# A nanobody at the helix and strand surface of a lipid-recognition protein

A phenylalanine on a helix offers its aromatic ring to an approaching binder, with further hydrophobic side chains and the edge of a strand nearby. This site belongs to our target, the MD-2-related lipid-recognition domain-containing protein of *Polypedilum vanderplanki*.

Target sequence: MSRWHLIFELFFLNLVFAKKAIFFYQKPQLNFDKNFLNISCDFSIYENGTKENPIEVLPEINAVFFKDVNIFTGSFSVTDVNSGQILIEQQFNICSWTKKSIFGYFLRPIIDLIENSSNFKIQCPFKKDKLMKIKQFDLKRFPFANFLPANKKRAVKITFNQGQKREEIICLVFYYMKVEINE

Starting nanobody (VHH): QVQLQESGGGLVQTGGSLRLSCKASGRTFSSYTFAWSRQAPGKQREFVASISPVDDSPYYSGSVKGRFTVSRDNAKETVYLQMNDLKPEDSAVYYCAAAGTFFLLVSNELYSYWGRGTQVTVSS

Computed backbone of the complex, before any changes:
């Protein structure tokens, strides 16, 4: 508990403060390797998101691997849409999230958020033929959205790869904007 | 507050090597992401490399990838930039930067703390 309070204190500077609306301003794009897995999600709700009528939740995602995933890695990037400038570029190893790695330790609050919204634990190996469900949750719960400056259109690209050669099997792109609300 | 001091700059011939150091003080080193950027006369500051506290993961700009290596030593609270196969185009003032986040930041405007810089000059 004491180690987690320090992590939460560092996180609070990014999560708690100024009133903000964070919303998806256009439909996400999802590509995946249909020979390796199936994913279903409903992106149609994002087609009319605006500042005035925001769509602020991630969609429910259901996925099934057709093969065991023993090595599961990925990348995460955030780009300023207008300039094309990359702001964040992060690699990750999902299998180390449940280990005593520094990456898993810093991300434990986010891992807990995802696991509490899902029917599975983030733990390798991921077994074939198991339904993995992630329920909707609020975009405001992600630390990168709160860290970056408001009033800019951002694109977030997340890739997932399997195996030692890091074969890409999932590519998700979503589009958000943070605006600050004056009171 | 974080204070940053670069050292290790100097004059080197094309094809040579140089190692820059950035000593950090004032705040917890191990929770910060660090970067190196450089600025040649008359040009905008160019992002060079960054390193996150998470697994010491690095990022490199295309112009230096394969030639430069960023690293960190938590015990010495120091970030390093090993520069190999130096070219005249690498001549610049090199700046160390820091941000209080574990995200690997790859854009200069996201860094809150900057050092005073160290000059690197690569002769033909």
């Amino acid at each position: 508990m004491s180690r987690w309070h320090l992590i939460f204190e560092l996180f609070f500077l990014n999560l708690v403060f100024a009133k903000k609306a964070i919303f998806f301003y256009q439909k996400p794009q999802l590509n995946f390797d249909k020979n390796f897995l199936n994913i279903s999600c409903d992106f149609s709700i994002y087609e009319n998101g605006t500042k005035e009528n925001p769509i602020e939740v991630l969609p429910e995602i259901n996925a099934v691997f057709f093969k065991d995933v023993n090595i599961f890695t990925g990348s995460f990037s955030v780009t300023d849409v207008n300039s094309g400038q990359i702001l964040i570029e992060q690699q990750f190893n999902i299998c180390s999230w449940t280990k005593k790695s520094i990456f898993g330790y810093f991300l434990r609050p986010i891992i807990d958020l995802i696991e509490n919204s899902s029917n599975f634990k983030i733990q390798c190996p991921f077994k074939k033929d198991k339904l993995m469900k992630i329920k909707q949750f609020d975009l405001k719960r992600f630390p990168f959205a709160n860290f970056l400056p408001a009033n800019k259109k951002r694109a977030v690209k997340i890739t997932f790869n399997q195996g030692q050669k890091r074969e890409e099997i999932i590519c998700l792109v979503f589009y958000y904007m943070k605006v600050e609300i004056n009171e | 507050q974080v204070q940053l001091q670069e050292s290790g700059g100097g004059l080197v011939q094309t094809g040579g090597s140089l190692r820059l150091s950035c000593k950090a003080s004032g705040r917890t080193f191990s929770s910060y992401t660090f970067a190196w950027s450089r600025q040649a006369p008359g040009k905008q500051r160019e992002f060079v490399a960054s390193i996150s506290p998470v697994d010491d993961s690095p990022y490199y700009s295309g112009s230096v990838k394969g030639r430069f290596t960023v690293s960190r030593d938590n015990a010495k609270e120091t970030v390093y930039l090993q520069m190999n196969d130096l070219k005249p185009e690498d001549s610049a003032v090199y700046y160390c930067a820091a941000a209080g986040t574990f995200f690997l930041l790859v854009s200069n405007e996201l860094y809150s703390y900057w050092g005073r810089g160290t000059q690197v000059t690569v002769s033909s």

Numbering is sequential along each chain and follows no antibody scheme. Every substitution is in the binder. All structures and effects here come from computation, and none is measured.

## CDR2 and the strand edge

Binder Asp55, in CDR2, only grazes target Ser101, Ile102 and Phe103. How would you describe the impact of D55N on predicted binding? Negligible, most likely. Asn55 brushes target Gln90 and Gln91 instead, and so marginal a position probably cares little about losing its charge. The starting design remains the running best.

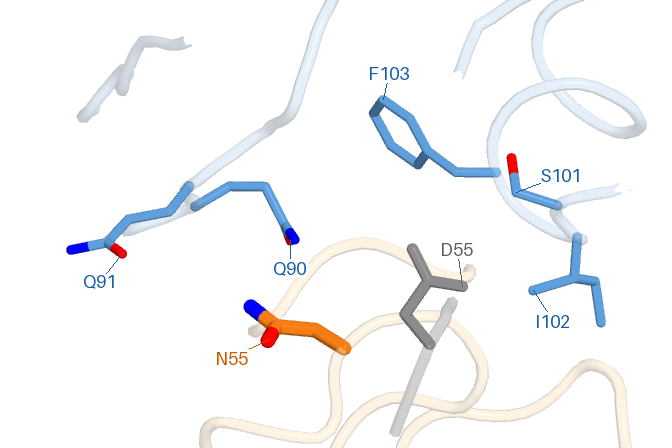
D55N, with the old side chain gray, the new one orange, and target Gln90, Gln91, Ser101, Ile102 and Phe103 blue. Dashes in these pictures mark polar contacts in a single prediction; a bond that most other predictions lack is treated as absent in the text.

In CDR3, Ser107 hydrogen-bonds to target Gln85 and rests against Leu87. Briefly, what does S107H do to binding? It is predicted to impair it, and is dropped. The candidate cannot be placed reliably, so we can only suspect that a ring is too bulky here.

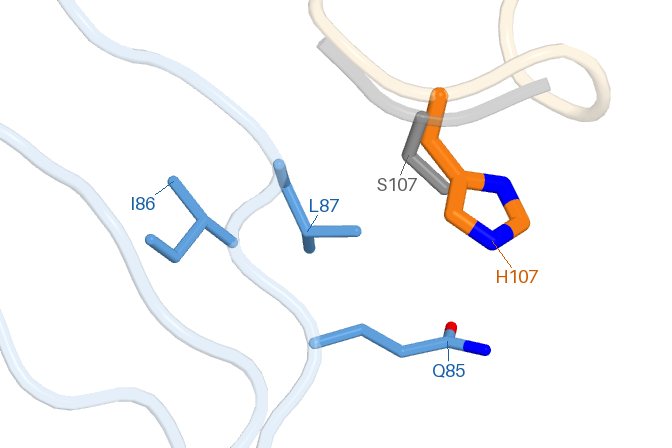
S107H beside target Gln85, Ile86 and Leu87.

Binder Val106 pairs its backbone with target Leu87 and touches Ile86 and Glu89, while binder Leu110 meets target Leu87, Leu148 and Pro149. Would V106P and L110I, together with D55H and S107P, leave the nanobody binding any differently from the running best? Yes, far more weakly by prediction, with no dependable pose. Proline lacks the amide hydrogen used in strand pairing, a plausible cause, though no substitution is isolated.

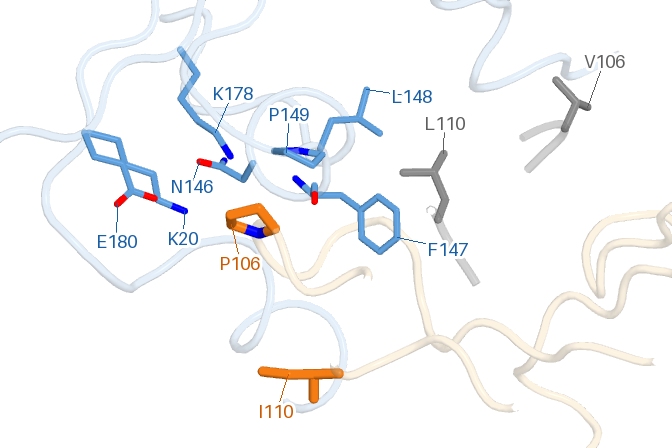
V106P and L110I laid onto the earlier design's pose, near target Asn146, Phe147, Leu148 and Pro149.

## The helical phenylalanines

Binder Val54 leans on target Phe103, binder Thr101 leans on target Phe147, and binder Glu109 skims target Gln85 and Leu87. What impact would you expect from V54M, T101Y and E109Q? Negative, the prediction says, so none is kept. The larger side chains may crowd the interface, but the placement is too uncertain to tell.

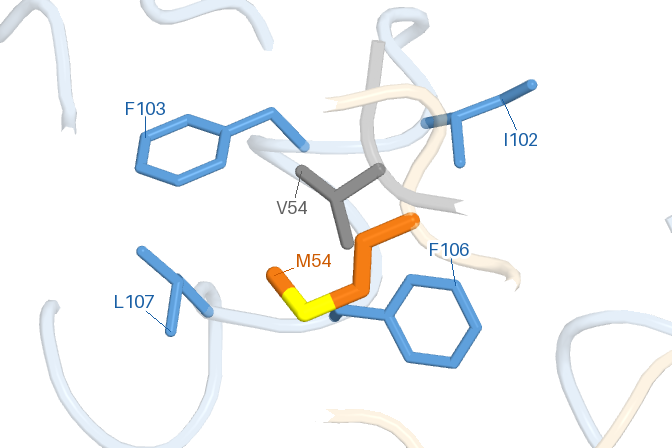
V54M among target Ile102, Phe103, Phe106 and Leu107.

Return to binder Val54 and its contact with target Phe103. What does V54L alone do to binding? Essentially nothing, as modelled. Leu54 reaches target Ile102 and Phe106 as well, and binder Leu110 picks up target Phe147. Extra contacts need not mean a better design, and we stay with the starting sequence.

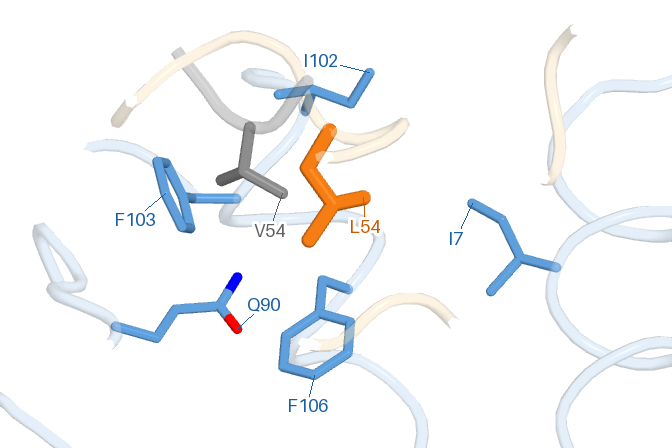
V54L with target Gln90, Ile102, Phe103 and Phe106.

The binder has its own Phe103, in CDR3, lying against target Ile88, Pro143 and Phe144. Would F103L make it bind any differently? Yes, more strongly in the prediction, and this candidate becomes the running best. Leu103 keeps target Ile88 and Phe144 and trades Pro143 for Phe147. A smaller, more flexible hydrophobic side chain probably settles better among these rings.

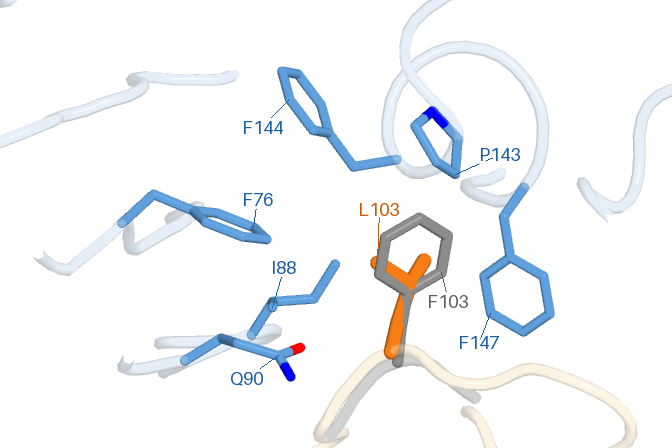
F103L surrounded by target Phe76, Ile88, Pro143, Phe144 and Phe147.

## CDR3 and its neighbouring loops

Ser31, in CDR1, touches target Phe106. Binder Thr101 still meets target Phe147, and binder Ser107 bonds to target Gln85. How would you judge S31W, T101S and S107T together? Strongly negative for predicted binding.

Trp31 lies against target Tyr105 and Phe106, while binder Ser101 and Thr107 preserve the old contacts. Binder Leu103 gains target Phe76, and binder Val106 loses target Glu89. These modest shifts do not explain so large a drop.

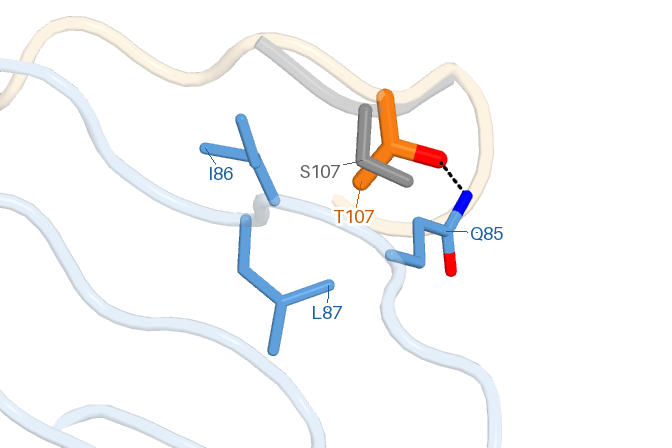
S107T next to target Gln85, Ile86 and Leu87.

Binder Ser52 hardly reaches target Gln90, and binder Gly100 has no stable partner, although its neighbour Thr101 has target Phe147. In short, what do S52K, G100S and T101A do to binding? They are predicted to impair it severely. No trustworthy pose emerges. A long lysine may not fit, or the loop may need glycine's flexibility.

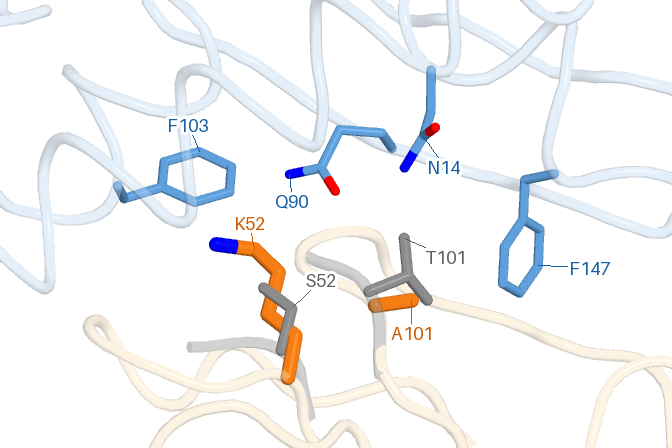
S52K and T101A with target Gln90, Phe103 and Phe147.

Binder Leu103 and Leu105 both contact target Ile88 and Phe147, and the former also reaches Phe144. Would L103I and L105V, with G100A at the contact-free glycine, change binding? Yes, the computed binding is much weaker.

Ile103 meets target Ile88, Pro143 and Phe144, while binder Val105 retains only target Phe147. Binder Ala100 finds no steady partner, and binder Ser31 loses target Phe106. Side chains that branch close to the backbone may fill this patch less well than leucine, though losing glycine could also matter.

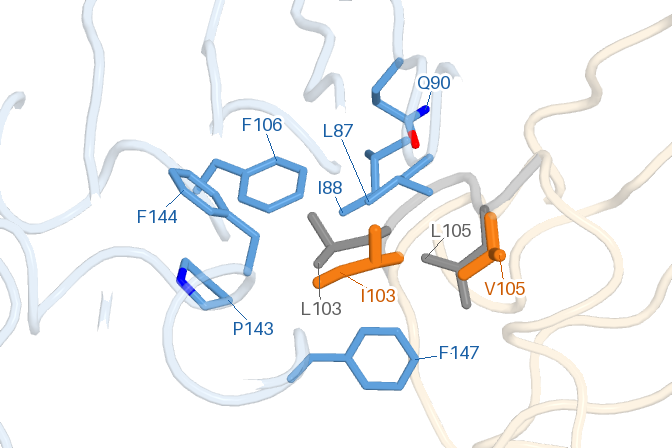
L103I and L105V against target Ile88, Pro143, Phe144 and Phe147.

## CDR1 and CDR2 along the helix

In the running best, Pro53 and Val54 touch target Phe106, with the valine also on target Phe103. Binder Asp56 and Gly100 make no lasting contact. What is the impact of P53G, V54L, D56G and G100D? Very negative, going by the prediction.

Leu54 adds target Leu107, but binder Gly53 loses its hold, binder Asp100 merely grazes target Phe147, and binder Leu104 stops packing against target Gln90. A loosened CDR2 or a charge beside a hydrophobic patch could be responsible.

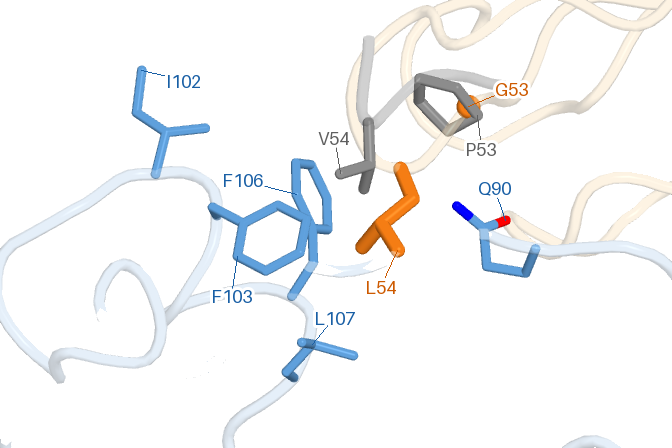
V54L and P53G near target Ile102, Phe103, Phe106 and Leu107.

Now pair P53A and V54L, at those same helix contacts, with A99L, where alanine has no steady partner, and L103F, where leucine sits by target Ile88, Phe144 and Phe147. What happens to binding? It is predicted to suffer greatly, and the complex has no reliable arrangement. Undoing F103L probably contributes, but the other substitutions may too.

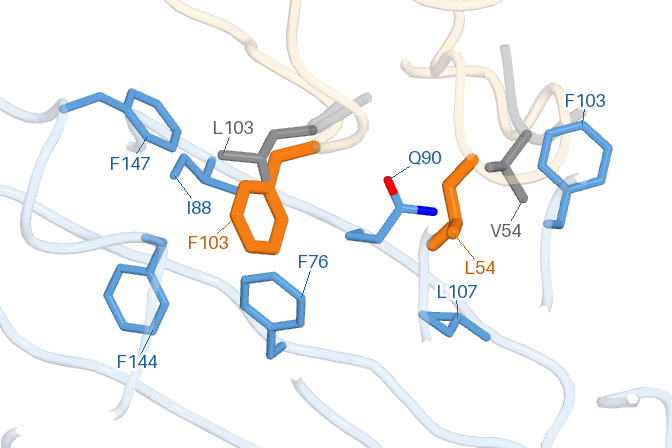
L103F and V54L with target Phe76, Ile88, Phe103, Phe144 and Phe147.

Binder Ser30 skims target Phe106, on which binder Ser31 and Val54 rest, and binder Thr101 meets target Phe147. Would S30W, S31R, V54L and T101F leave the nanobody binding differently? Yes, more strongly as modelled, and all four are carried forward.

Trp30 and Arg31 lie against target Tyr105 and Phe106, with the arginine hydrogen-bonding to the tyrosine. Binder Leu54 stays on target Phe103 and Phe106, and binder Phe101 spreads over target Pro143, Phe144 and Phe147. Nearby packing shifts: binder Leu103 exchanges target Phe144 for Gln90, binder Leu110 gains target Phe147, and binder Leu104 and Val106 ease off target Gln90 and Ile88, respectively. Covering both aromatic patches plausibly helps, although no single substitution can take the credit.

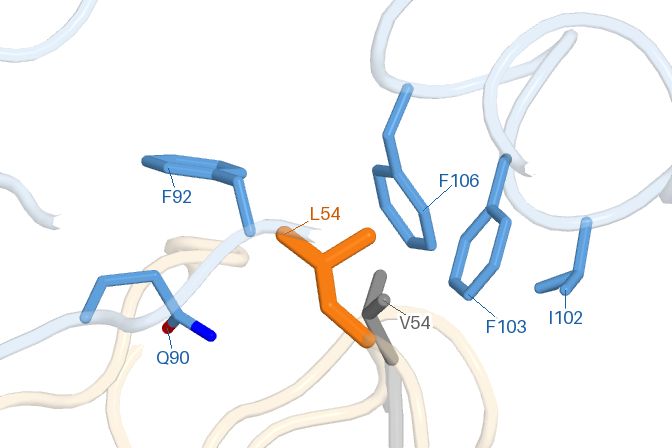
V54L beside target Gln90, Phe92, Ile102, Phe103 and Phe106.

## Between the helices and the strand

Binder Pro53 and Leu54 share target Phe106. Binder Leu105 lies on target Ile88 and Phe147, and binder Leu110 on target Leu87, Phe147 and Leu148. How would you describe the effect of P53Y, L54I, L105F and L110G? Heavily negative for expected binding, with no credible pose to inspect. The new rings may overfill their spaces, while glycine removes a hydrophobic side chain altogether.

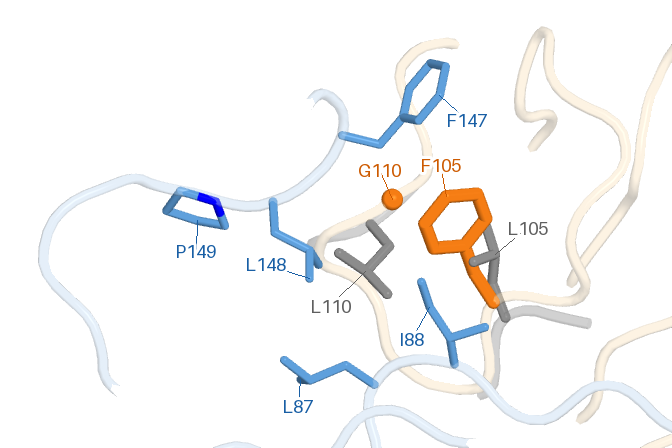
L105F and L110G by target Leu87, Ile88, Phe147, Leu148 and Pro149.

Within CDR2, Pro53 contacts target Phe106, whereas binder Asp56 and Pro58 have no consistent partner. Briefly, what do P53A, D56G and P58T do to binding? They are predicted to improve it, giving a new running best.

Ala53 keeps target Phe106, and binder Gly56 and Thr58 remain unengaged. Binder Ser57 gains a hydrogen bond to target Gln90, while binder Arg31 keeps its bond to target Tyr105 but loses the packing. Perhaps the loop relaxes into a better shape. P53A and D56G each also appear in much poorer candidates, so context seems to matter.

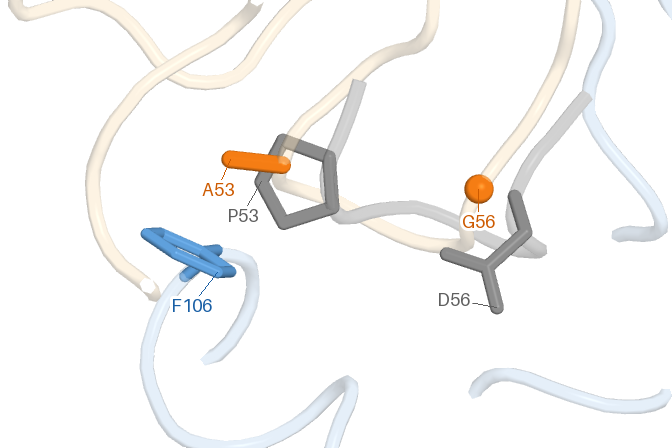
P53A and D56G with target Phe106.

Binder Arg31 bonds to target Tyr105, binder Val106 pairs with target Leu87, and binder Ser107 bonds to target Gln85. Would R31I, V106S and S107M make binding any different? Yes, far weaker by prediction, so they are discarded. The pose is unresolved, but giving up side-chain hydrogen bonds along with valine's packing could account for it.

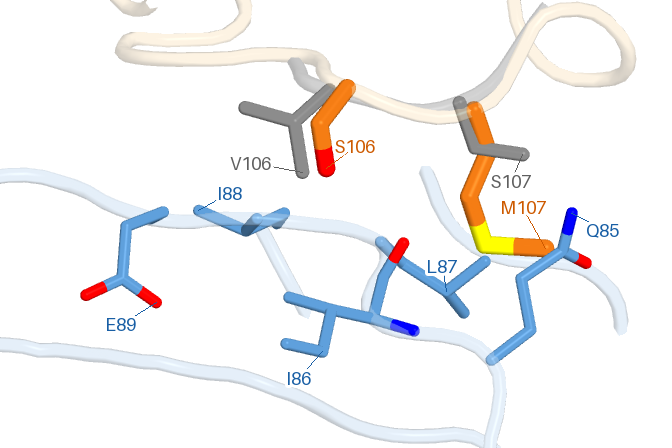
V106S and S107M laid onto the earlier design's pose, along target Gln85 to Glu89.

## The whole interface

The best design overall carries S30W, S31R, P53A, V54L, D56G, P58T, T101F and F103L. Its interface is confidently modelled, and its predicted binding is far better than at the start.

Final sequence: QVQLQESGGGLVQTGGSLRLSCKASGRTFWRYTFAWSRQAPGKQREFVASISALDGSTYYSGSVKGRFTVSRDNAKETVYLQMNDLKPEDSAVYYCAAAGFFLLLVSNELYSYWGRGTQVTVSS

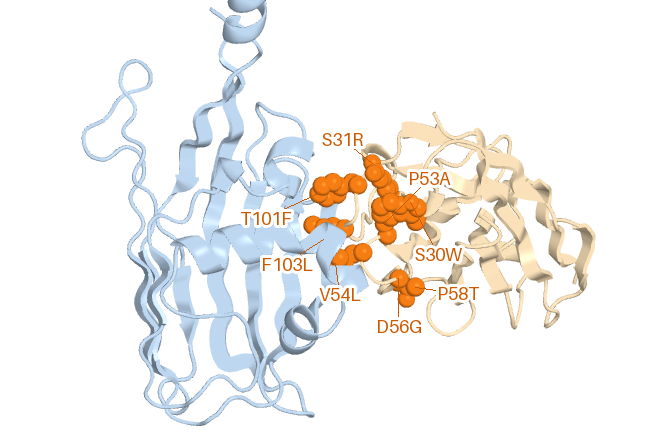
The final complex, with the target pale blue, the binder pale orange and side chains that differ from the start as orange spheres.

What, then, does this target want? The predictions favor a CDR3 that pairs with its strand edge, with the backbones of binder Leu104 and Val106 bonded to target Glu89 and Leu87, and a small serine at binder position 107 reaching target Gln85. They favor leucines at binder positions 103, 105 and 110 for the hydrophobic surface around target Ile88 and Phe147, though only at 103 is that preference isolated.

In combination, they also favor binder Phe101 against target Phe144 and Phe147, and binder Trp30 and Arg31 offering a ring and a hydrogen bond to target Tyr105. Binder Trp30, Ala53, Leu54 and Phe102 give target Phe106 nonpolar surroundings.

The predictions argue against histidine at binder position 107 and phenylalanine at 103. With less certainty, since these changes come in groups, they also advise against putting proline in the pairing segment, stripping the hydrophobic side chain from binder position 106 or 110, or replacing binder Gly100.